A tryptophan lies among the aromatic side chains that line a pocket of this peptidylprolyl isomerase, next to a loop rich in glycine and proline. Pocket and loop together form the site addressed here by an antibody Fv. Nothing was measured experimentally: the structures and the effects on binding are all computational predictions.

Target sequence: MGVTKTTHQEGSGAQPTAGQTVTIEYTGYLKDTSKPDNKGKQFDSSVGKSDFVVQIGVGKVIQGWDEGVTQMKVGEKATLDITADYGYGARGFPGAIPPNSDLIFDVHLKNVK

Starting Fv: VH: QVQLQESGPGLVAPSQSLSITCTVSGFSYMLLTDNWVRQPPGKGLEWLGMIGNTGRLTYNSALKSRLSISKDNSKSQVFLKMNSLHTDDTARYYCARQEEGVRLYWGQGTTVTVSS VL: DIVLTQSPASLSASVGETVTITCRASGNIDSDLAWYQQKQGKSPQLLVYYASNLADGVPSRFSGSGSGTQYSLKINSLQPDDFGSYYCQHASIDERTFGGGTKLEIK

Modelled complex:
């Protein structure tokens, strides 16, 4: 339950702490265990667009990110496997994320400040 | 308690361009969309397009060639530009934000009249 | 592109009656459908999301139903405050198409 991080590329930089601002490139998928890498329908991505800049560890993102990203180091690429209660819960996000959806995120932590 | 306020030109001549600014107050969330919707007098709602927090853009395919949506997160502003105006573009223009969960917020809208 | 056909275009009913408004999609939309109420002179307000879930603060006499290509909004025990226009919307990450609307008049 919660979030599981699988590292694909190690980072060598700083590890963010709660309250710091992170710069992230990501792609989010609905989790579908019938699909390769459990990646179902893609619902969001910053790839090829502006990077996502946000204060981490303070409830401005889903709980799976607050807990998962603060385990990363700058330069790291990882997959976050997030249970629905650490995601958008029973309400989901209409038009993108159905109720009670588990999520898969590919994340690249680019900067912490 | 997100609040949105549209600011536009009121009256614009045909063949000119329309620019509307939506000022949004409140927290920024990871997954959100800012939407532009218009309503001609006495008619229904027409979705124009949307922009996500990271800049992901989607447009109404029928209007895509005339539309440009952008945002400036440092100023908390979302912009709509529409080129080559016709009198049929006369409408009330709204911005609306969908954010985390099912929170949907609308501005009051601003009326744009396209007339000679 | 998904086209939503909403019917009826207008409807008159008395206080206390039950009315149903329908929305048909040109293709399967997987319950990515919202219902909005718009009172004259005001911005639209969300009633139903994901086809059948009531938005916060919406009275339980409203209900949404449907799947695939066929969707309905039902209003039980119609009240004077229900006067206005109703719109269905296909609300996905790729498009937010509205139906043509239904004007509900209370006799």
């Amino acid at each position: 339950m919660g979030v599981t991080k699988t590292t694909h590329q190690e980072g060598s930089g700083a590890q963010p702490t709660a309250g710091q601002t992170v710069t992230i490139e990501y792609t989010g998928y609905l989790k579908d265990t019938s699909k390769p890498d459990n990646k179902g329908k893609q619902f969001d991505s910053s790839v090829g667009k502006s990077d996502f800049v946000v204060q981490i560890g303070v409830g401005k993102v889903i709980q799976g990110w607050d807990e998962g990203v603060t385990q990363m180091k700058v330069g790291e690429k990882a997959t976050l496997d997030i249970t629905a209660d650490y995601g958008y819960g029973a309400r989901g996000f209409p038009g993108a994320i159905p109720p009670n959806s588990d999520l898969i995120f590919d994340v690249h932590l680019k900067n912490v400040k | 308690q997100v609040q949105l306020q549209e600011s536009g030109p009121g009256l614009v001549a045909p063949s000119q361009s329309l620019s509307i600014t939506c000022t949004v107050s409140g927290f920024s969330y990871m997954l959100l969309t800012d939407n532009w919707v218009r309503q001609p007098p006495g008619k229904g709602l027409e979705w124009l397009g949307m922009i996500g927090n990271t800049g992901r853009l989607t447009y109404n395919s029928a209007l895509k060639s005339r539309l440009s949506i952008s945002k400036d997160n440092s100023k908390s502003q979302v912009f709509l530009k529409m080129n080559s105006l016709h009198t049929d573009d006369t409408a009330r223009y709204y911005c609306a934000r969908q954010e985390e969960g099912v929170r949907l917020y609308w501005g009051q809208g601003t009326t744009v009249t396209v007339s000679s | 592109d998904i086209v939503l056909t909403q019917s009826p275009a207008s409807l008159s009913a008395s206080v206390g009656e039950t009315v149903t408004i329908t929305c048909r999609a040109s293709g399967n939309i997987d319950s990515d459908l919202a219902w909005y109420q718009q009172k004259q002179g005001k911005s639209p307000q969300l009633l139903v999301y994901y086809a059948s879930n009531l938005a916060d603060g919406v009275p339980s006499r409203f209900s949404g139903s449907g799947s695939g290509t066929q969707y309905s909004l039902k209003i039980n025990s119609l009240q004077p405050d229900d006067f206005g226009s109703y719109y269905c919307q296909h609300a996905s990450i790729d498009e937010r198409t509205f139906g043509g609307g239904t004007k509900l008049e209370i006799k």

Numbering runs sequentially along each chain rather than by an antibody scheme. Binder residues are labelled heavy or light, and unlabelled residues belong to the target.

At the outset, heavy M30 of CDR-H1 rests against the tryptophan, W65, and against F52, V61 and F105. Heavy L31 lies by D44, Y88, F93 and I97. CDR-H3 and the light chain gather around the loop from R91 to P99, where light D56 forms a salt bridge with R91. Each candidate is compared with the baseline, the best design up to that point.

The first candidate carries light A91V, in CDR-L3, and is predicted to bind far better. The alanine makes a backbone-to-backbone hydrogen bond with G95, whereas the valine gives up that bond and packs against P94. A proline ring offers a nonpolar surface to a branched side chain, and in this setting the exchange appears profitable. The replacement enters the baseline.

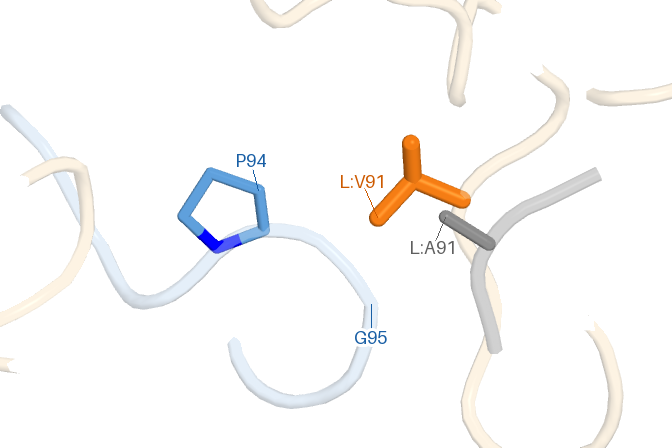
Light A91V beside P94 and G95, with the old side chain in gray, the new one in orange and target residues in blue. In every panel, a dashed line is a polar contact in that particular model; the discussion ignores those that don't recur across predictions.

With heavy L31M/light Y49V, predicted binding is worse. Methionine still reaches F43, Y88 and F93 but lacks the leucine's contact with D44 and I97. In the light framework, valine touches P94 as the tyrosine does, although heavy V102 loses its own contact with that proline. Thinner packing may be responsible, but the two replacements cannot be separated. Neither is kept.

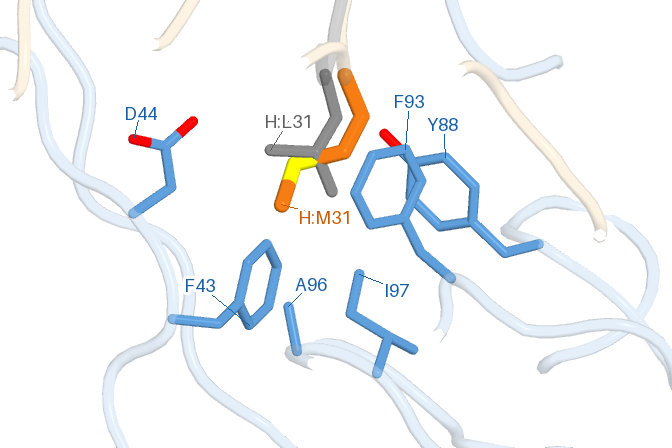
Heavy L31M with F43, D44, Y88, F93, A96 and I97.

Light Y50I, in CDR-L2, is also predicted to bind worse. In the baseline, the tyrosine packs against P94 and P99 and hydrogen-bonds to the backbone at F93 and I97. Isoleucine preserves the proline contacts but has no polar group to offer, which probably accounts for the decline. Heavy Y29 gains contact with K60, while light I93 parts from F43. The tyrosine stays.

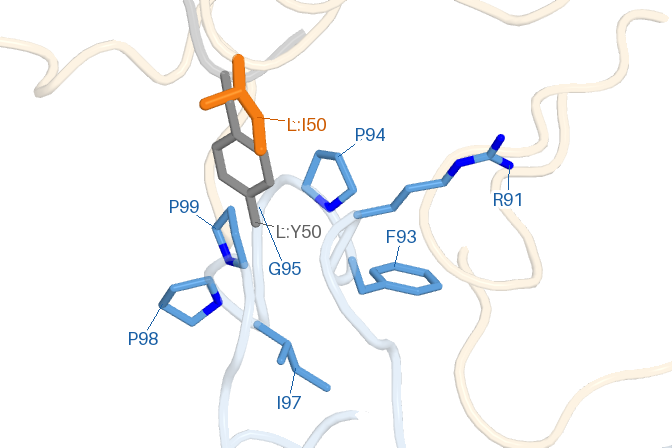
Light Y50I against the loop residues R91, F93, P94, G95 and I97 to P99.

The candidate with heavy G101E, in CDR-H3, is predicted to bind far worse. The glycine only grazes G92, F93 and P94, and the glutamate variant cannot be placed reliably on the target, so its contacts are unknown. There may be little room for a side chain here, or CDR-H3 may need a backbone conformation that glycine adopts easily. The baseline is unchanged.

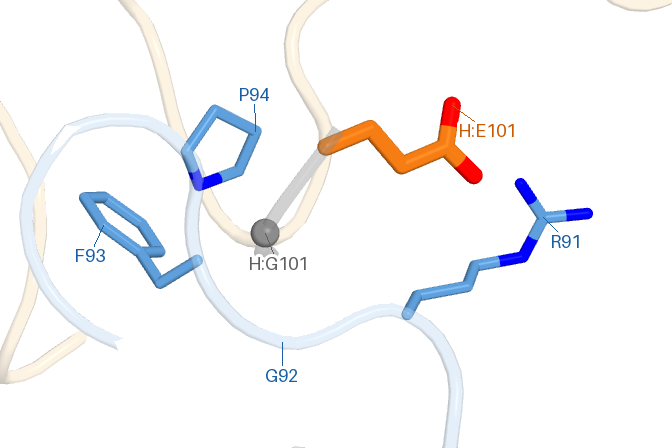
Heavy G101E near R91, G92, F93 and P94.

Light Y50W gives a candidate predicted to bind far better. Tryptophan keeps the tyrosine's packing on P94 and P99 and extends it to I97 and P98, while hydrogen bonding moves from the backbone of F93 and I97 to that of R91. Prolines stack well against aromatic faces, and the indole probably succeeds by combining a broad face with a hydrogen-bond donor. This becomes the baseline.

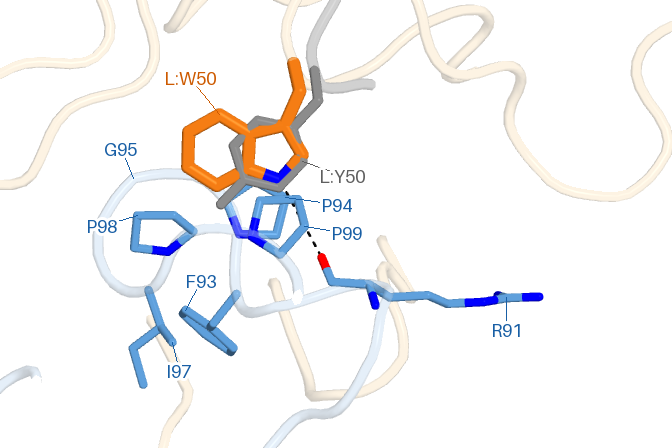
Light Y50W alongside R91, F93, P94, G95, I97, P98 and P99.

For heavy T54S, in CDR-H2, the prediction is worse binding. Threonine packs against Y26 and S46. Serine, a methyl group smaller, keeps S46, loses Y26 and forms hydrogen bonds to D44 and the backbone of S45. Elsewhere, heavy M30 loses I62, heavy E100 loses Y88, and heavy G101 loses a backbone hydrogen bond to R91. In this context the new bonds apparently fail to cover those losses, and the candidate is set aside.

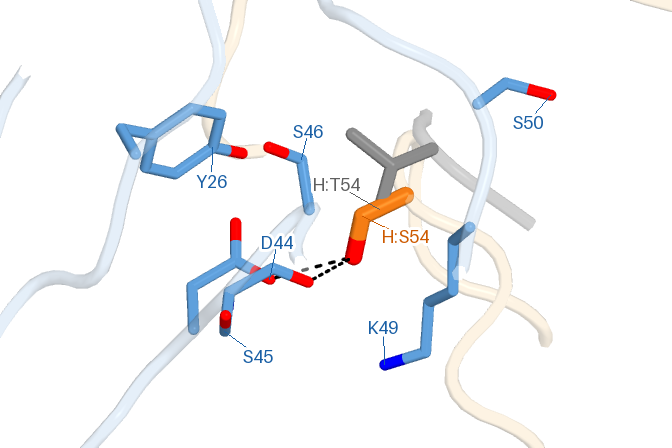
Heavy T54S among Y26, D44, S45, S46, K49 and S50.

Heavy N53F/light W50F is predicted to bind far worse. The heavy-chain phenylalanine packs against F52, which the asparagine hardly reaches. The light-chain phenylalanine touches F93, P94 and P99 but forfeits the tryptophan's hydrogen bond to R91 and its contact with I97 and P98. Heavy M30, heavy E100 and heavy G101 suffer the same losses as in the preceding candidate. Removing the indole is a plausible cause, though it is not isolated. Both replacements are dropped.

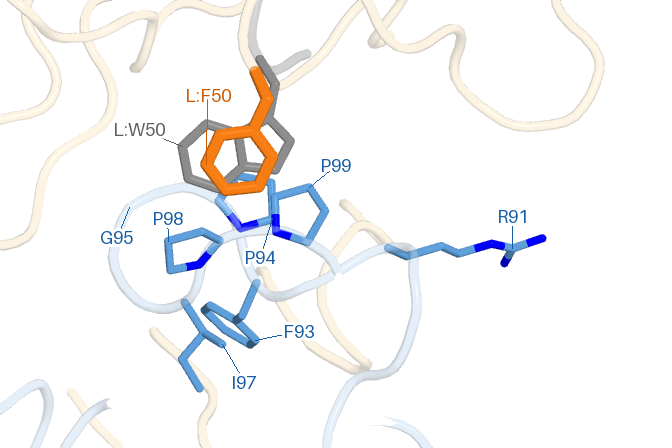
Light W50F with R91, F93, P94, G95 and I97 to P99.

Predicted binding is likewise far worse for heavy L31I/N53K. The baseline leucine fits among F43, D44, Y88, F93 and I97, and the asparagine just brushes F52. No dependable pose emerges for the candidate, so contacts cannot explain the result. Isoleucine branches closer to the backbone and lysine brings a charge near an aromatic surface, and either could interfere. The baseline stands.

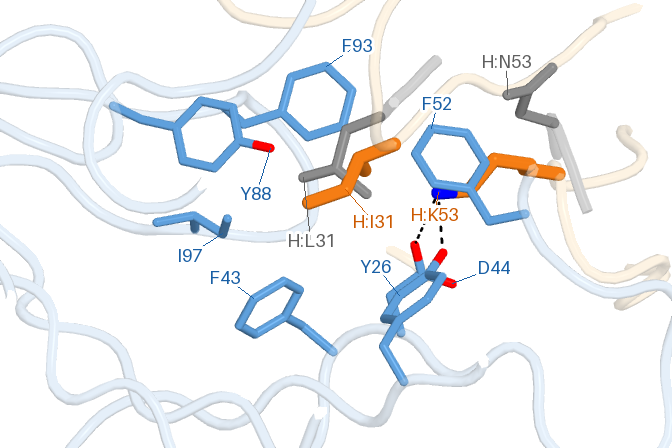
Heavy L31I/N53K with Y26, F43, D44, F52, Y88, F93 and I97.

The candidate bearing heavy T33V/G52W/T54S is predicted to bind better. Valine, like the threonine before it, has only marginal contact with F93. Tryptophan packs against F93 and A96 from a position where glycine has no stable contact, and serine exchanges packing on Y26 and S46 for a hydrogen bond to D44. Heavy Y29 gains K60, while heavy E100 loses Y88 and heavy G101 its bond to R91. Since the serine alone is unfavorable, the new aromatic packing is an attractive explanation, but only the combination is tested. All three replacements are carried forward.

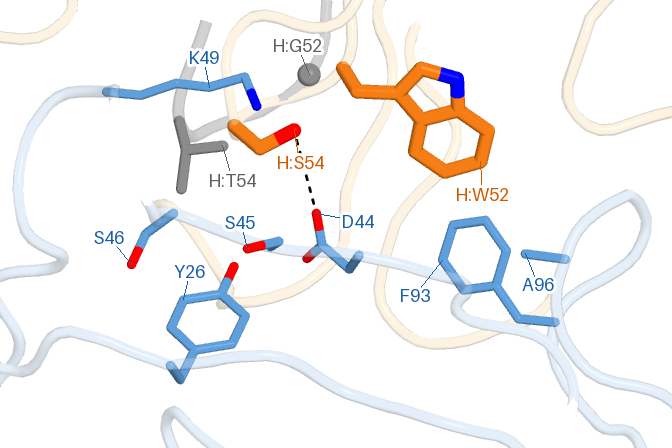
Heavy G52W/T54S with Y26, D44, S45, S46, K49, F93 and A96.

Heavy G101W is predicted to bind far worse. Where glycine skims Y88, G92, F93 and P94, tryptophan packs against P94. Heavy V33 also gains F93, and light R96 hydrogen-bonds to the P94 backbone, so the contacts alone do not explain the decline. With both an acidic and an aromatic replacement faring badly, a need for glycine's small size or flexibility seems likely. Glycine is retained.

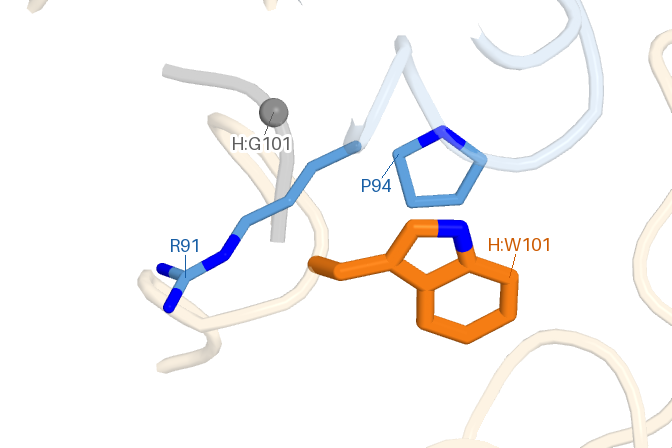
Heavy G101W near R91 and P94, with the old binder laid onto the new pose.

Combining heavy L31Y/R56K makes predicted binding worse. Tyrosine keeps the leucine's partners and adds A96 and a hydrogen bond to the F43 backbone. Lysine, like arginine, scarcely meets K49. Heavy M30 gains a backbone bond with K60, but heavy W52 loses A96. The larger ring may compete with that tryptophan for space, although the lysine's share is unknown. The pair is not adopted.

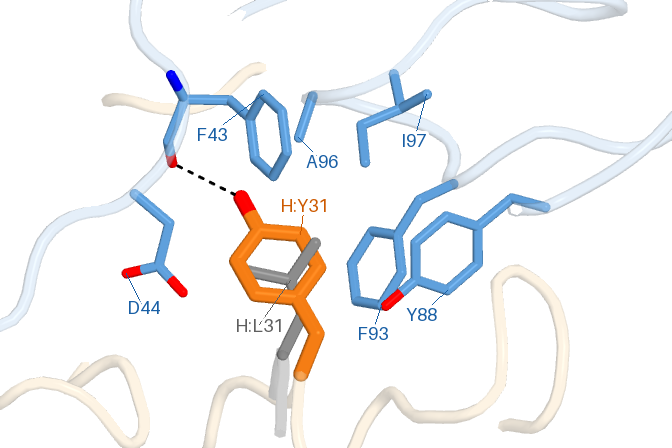
Heavy L31Y among F43, D44, Y88, F93, A96 and I97.

The set heavy L31V/heavy V33A/light Y49I is predicted to bind far worse. Valine holds on to Y88 and F93 but falls short of F43, D44 and I97. Alanine remains at the margin of F93, and isoleucine keeps P94 while losing the tyrosine's contact with R91. Heavy E100 regains Y88. All three side chains shrink, and the lost packing probably matters collectively. None is kept.

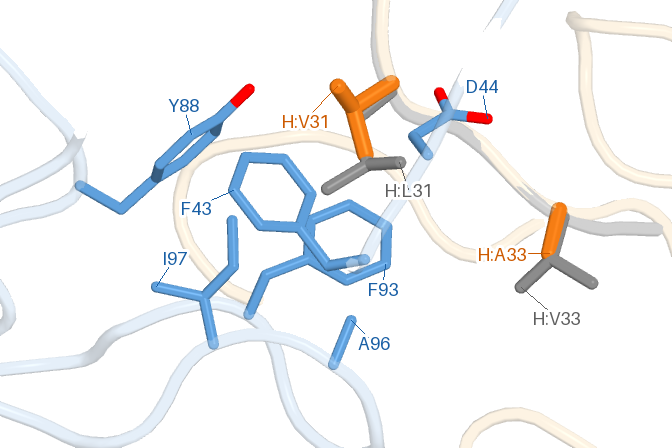
Heavy L31V/V33A with F43, D44, Y88, F93, A96 and I97.

Light Y49F leaves predicted binding about the same. Phenylalanine packs against R91 and P94 just as tyrosine does, suggesting that the ring supplies the contact and the hydroxyl adds little. The baseline keeps its tyrosine.

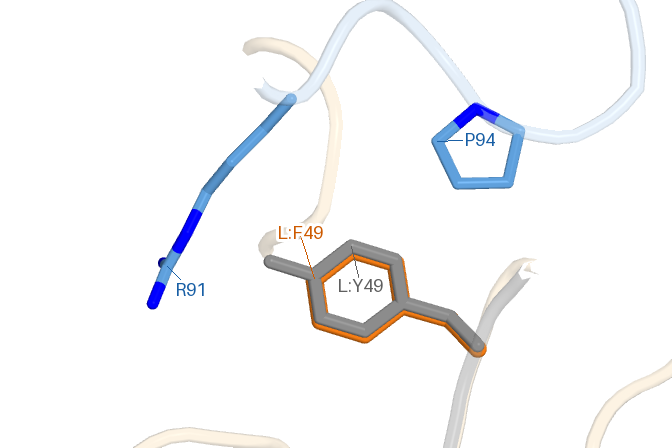
Light Y49F beside R91 and P94.

With heavy M30F/heavy Q98Y/light Y49V, the Fv is predicted to bind far worse. Phenylalanine keeps F52 and V61 and gains Y26 and a backbone bond with K60, but it misses W65 and F105, perhaps because a rigid ring cannot follow the methionine's path. In CDR-H3, tyrosine loses the glutamine's hydrogen bond to the P94 backbone and most of its contact with F93. The light-chain valine keeps P94 but not R91. Any of these could contribute, and the set is discarded.

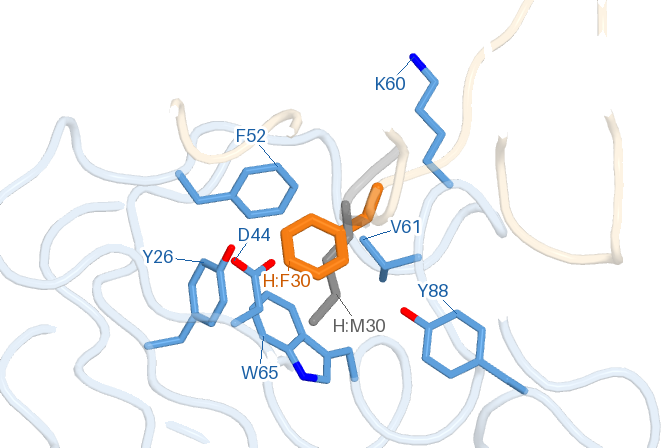
Heavy M30F with Y26, D44, F52, K60, V61, W65 and Y88.

Heavy M30L/Q98L/V102A is predicted to bind about as well as the baseline. Heavy L30 trades V61 for Y26 while keeping F52, W65 and F105. Heavy L98 stays on F93 and packs against P94 in place of hydrogen-bonding to it, and heavy A102 keeps P94 but loses R91. Elsewhere heavy G101 recovers its bond to R91 and heavy Y29 leaves K60. Gains and losses may cancel, and the baseline is retained.

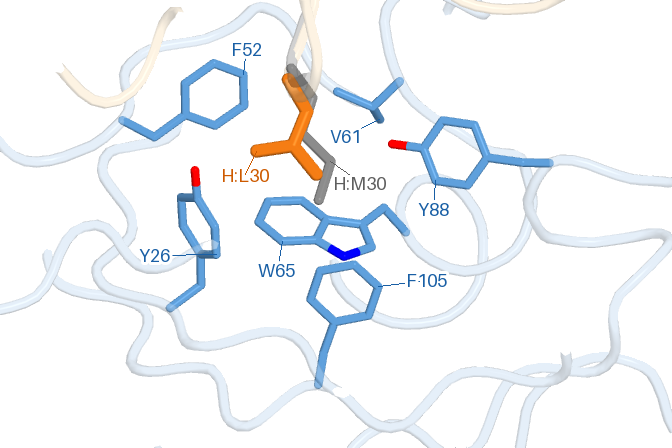
Heavy M30L among Y26, F52, V61, W65, Y88 and F105.

The pairing heavy M30L/light V91A is predicted to bind better. Leucine again exchanges V61 for Y26 and keeps the other aromatic partners. The restored alanine gives up P94 and only grazes G95, while light D32 gains a hydrogen bond to the G95 backbone and heavy W52 loses A96. Neither replacement is isolated, but the valine's earlier advantage may depend on its surroundings, which now include tryptophan at light 50. Both replacements are kept.

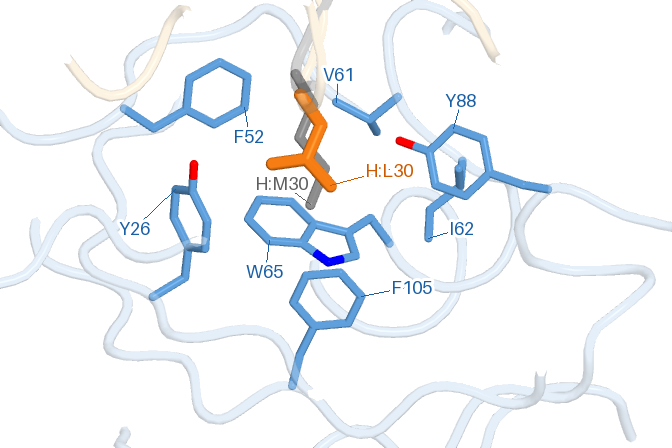
Heavy M30L with Y26, F52, V61, I62, W65, Y88 and F105.

This candidate is the best overall. It differs from the start by heavy M30L/T33V/G52W/T54S and light Y50W, has a confidently modelled interface, and is predicted to bind far better than the starting Fv.

Final Fv: VH: QVQLQESGPGLVAPSQSLSITCTVSGFSYLLLVDNWVRQPPGKGLEWLGMIWNSGRLTYNSALKSRLSISKDNSKSQVFLKMNSLHTDDTARYYCARQEEGVRLYWGQGTTVTVSS VL: DIVLTQSPASLSASVGETVTITCRASGNIDSDLAWYQQKQGKSPQLLVYWASNLADGVPSRFSGSGSGTQYSLKINSLQPDDFGSYYCQHASIDERTFGGGTKLEIK

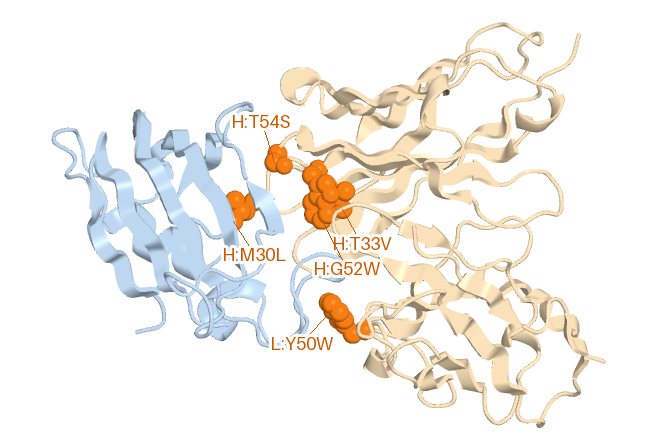
The final complex, with the target in pale blue, the binder in pale orange and side chains that differ from the start as orange spheres.

In the pocket, the predictions favor a nonpolar, nonaromatic side chain at heavy 30, leucine or methionine, that reaches F52, W65 and F105. Beside it they favor leucine at heavy 31, spanning F43, D44, Y88, F93 and I97. Every candidate replacing that leucine fares worse, though each has other changes too. Heavy W52 on F93 and heavy S54 bonded to D44 are supported as a group with heavy V33.

Along the loop, the predictions favor aromatic faces against the prolines and hydrogen bonds to the exposed backbone. Tryptophan at light 50 supplies both, and either tyrosine or phenylalanine serves at light 49. Heavy Q98 bonds to the P94 backbone, light D32 and light I93 bond to G95, heavy V102 packs against R91 and P94, and light D56 pairs with R91. Small nonpolar residues suit light 91, with the choice apparently depending on context. The predictions argue against bulky or charged replacements for heavy G101, against side chains at light 50 that cannot hydrogen-bond, and, less firmly, against aliphatic residues at light 49 and aromatic rings at heavy 30 and heavy 31.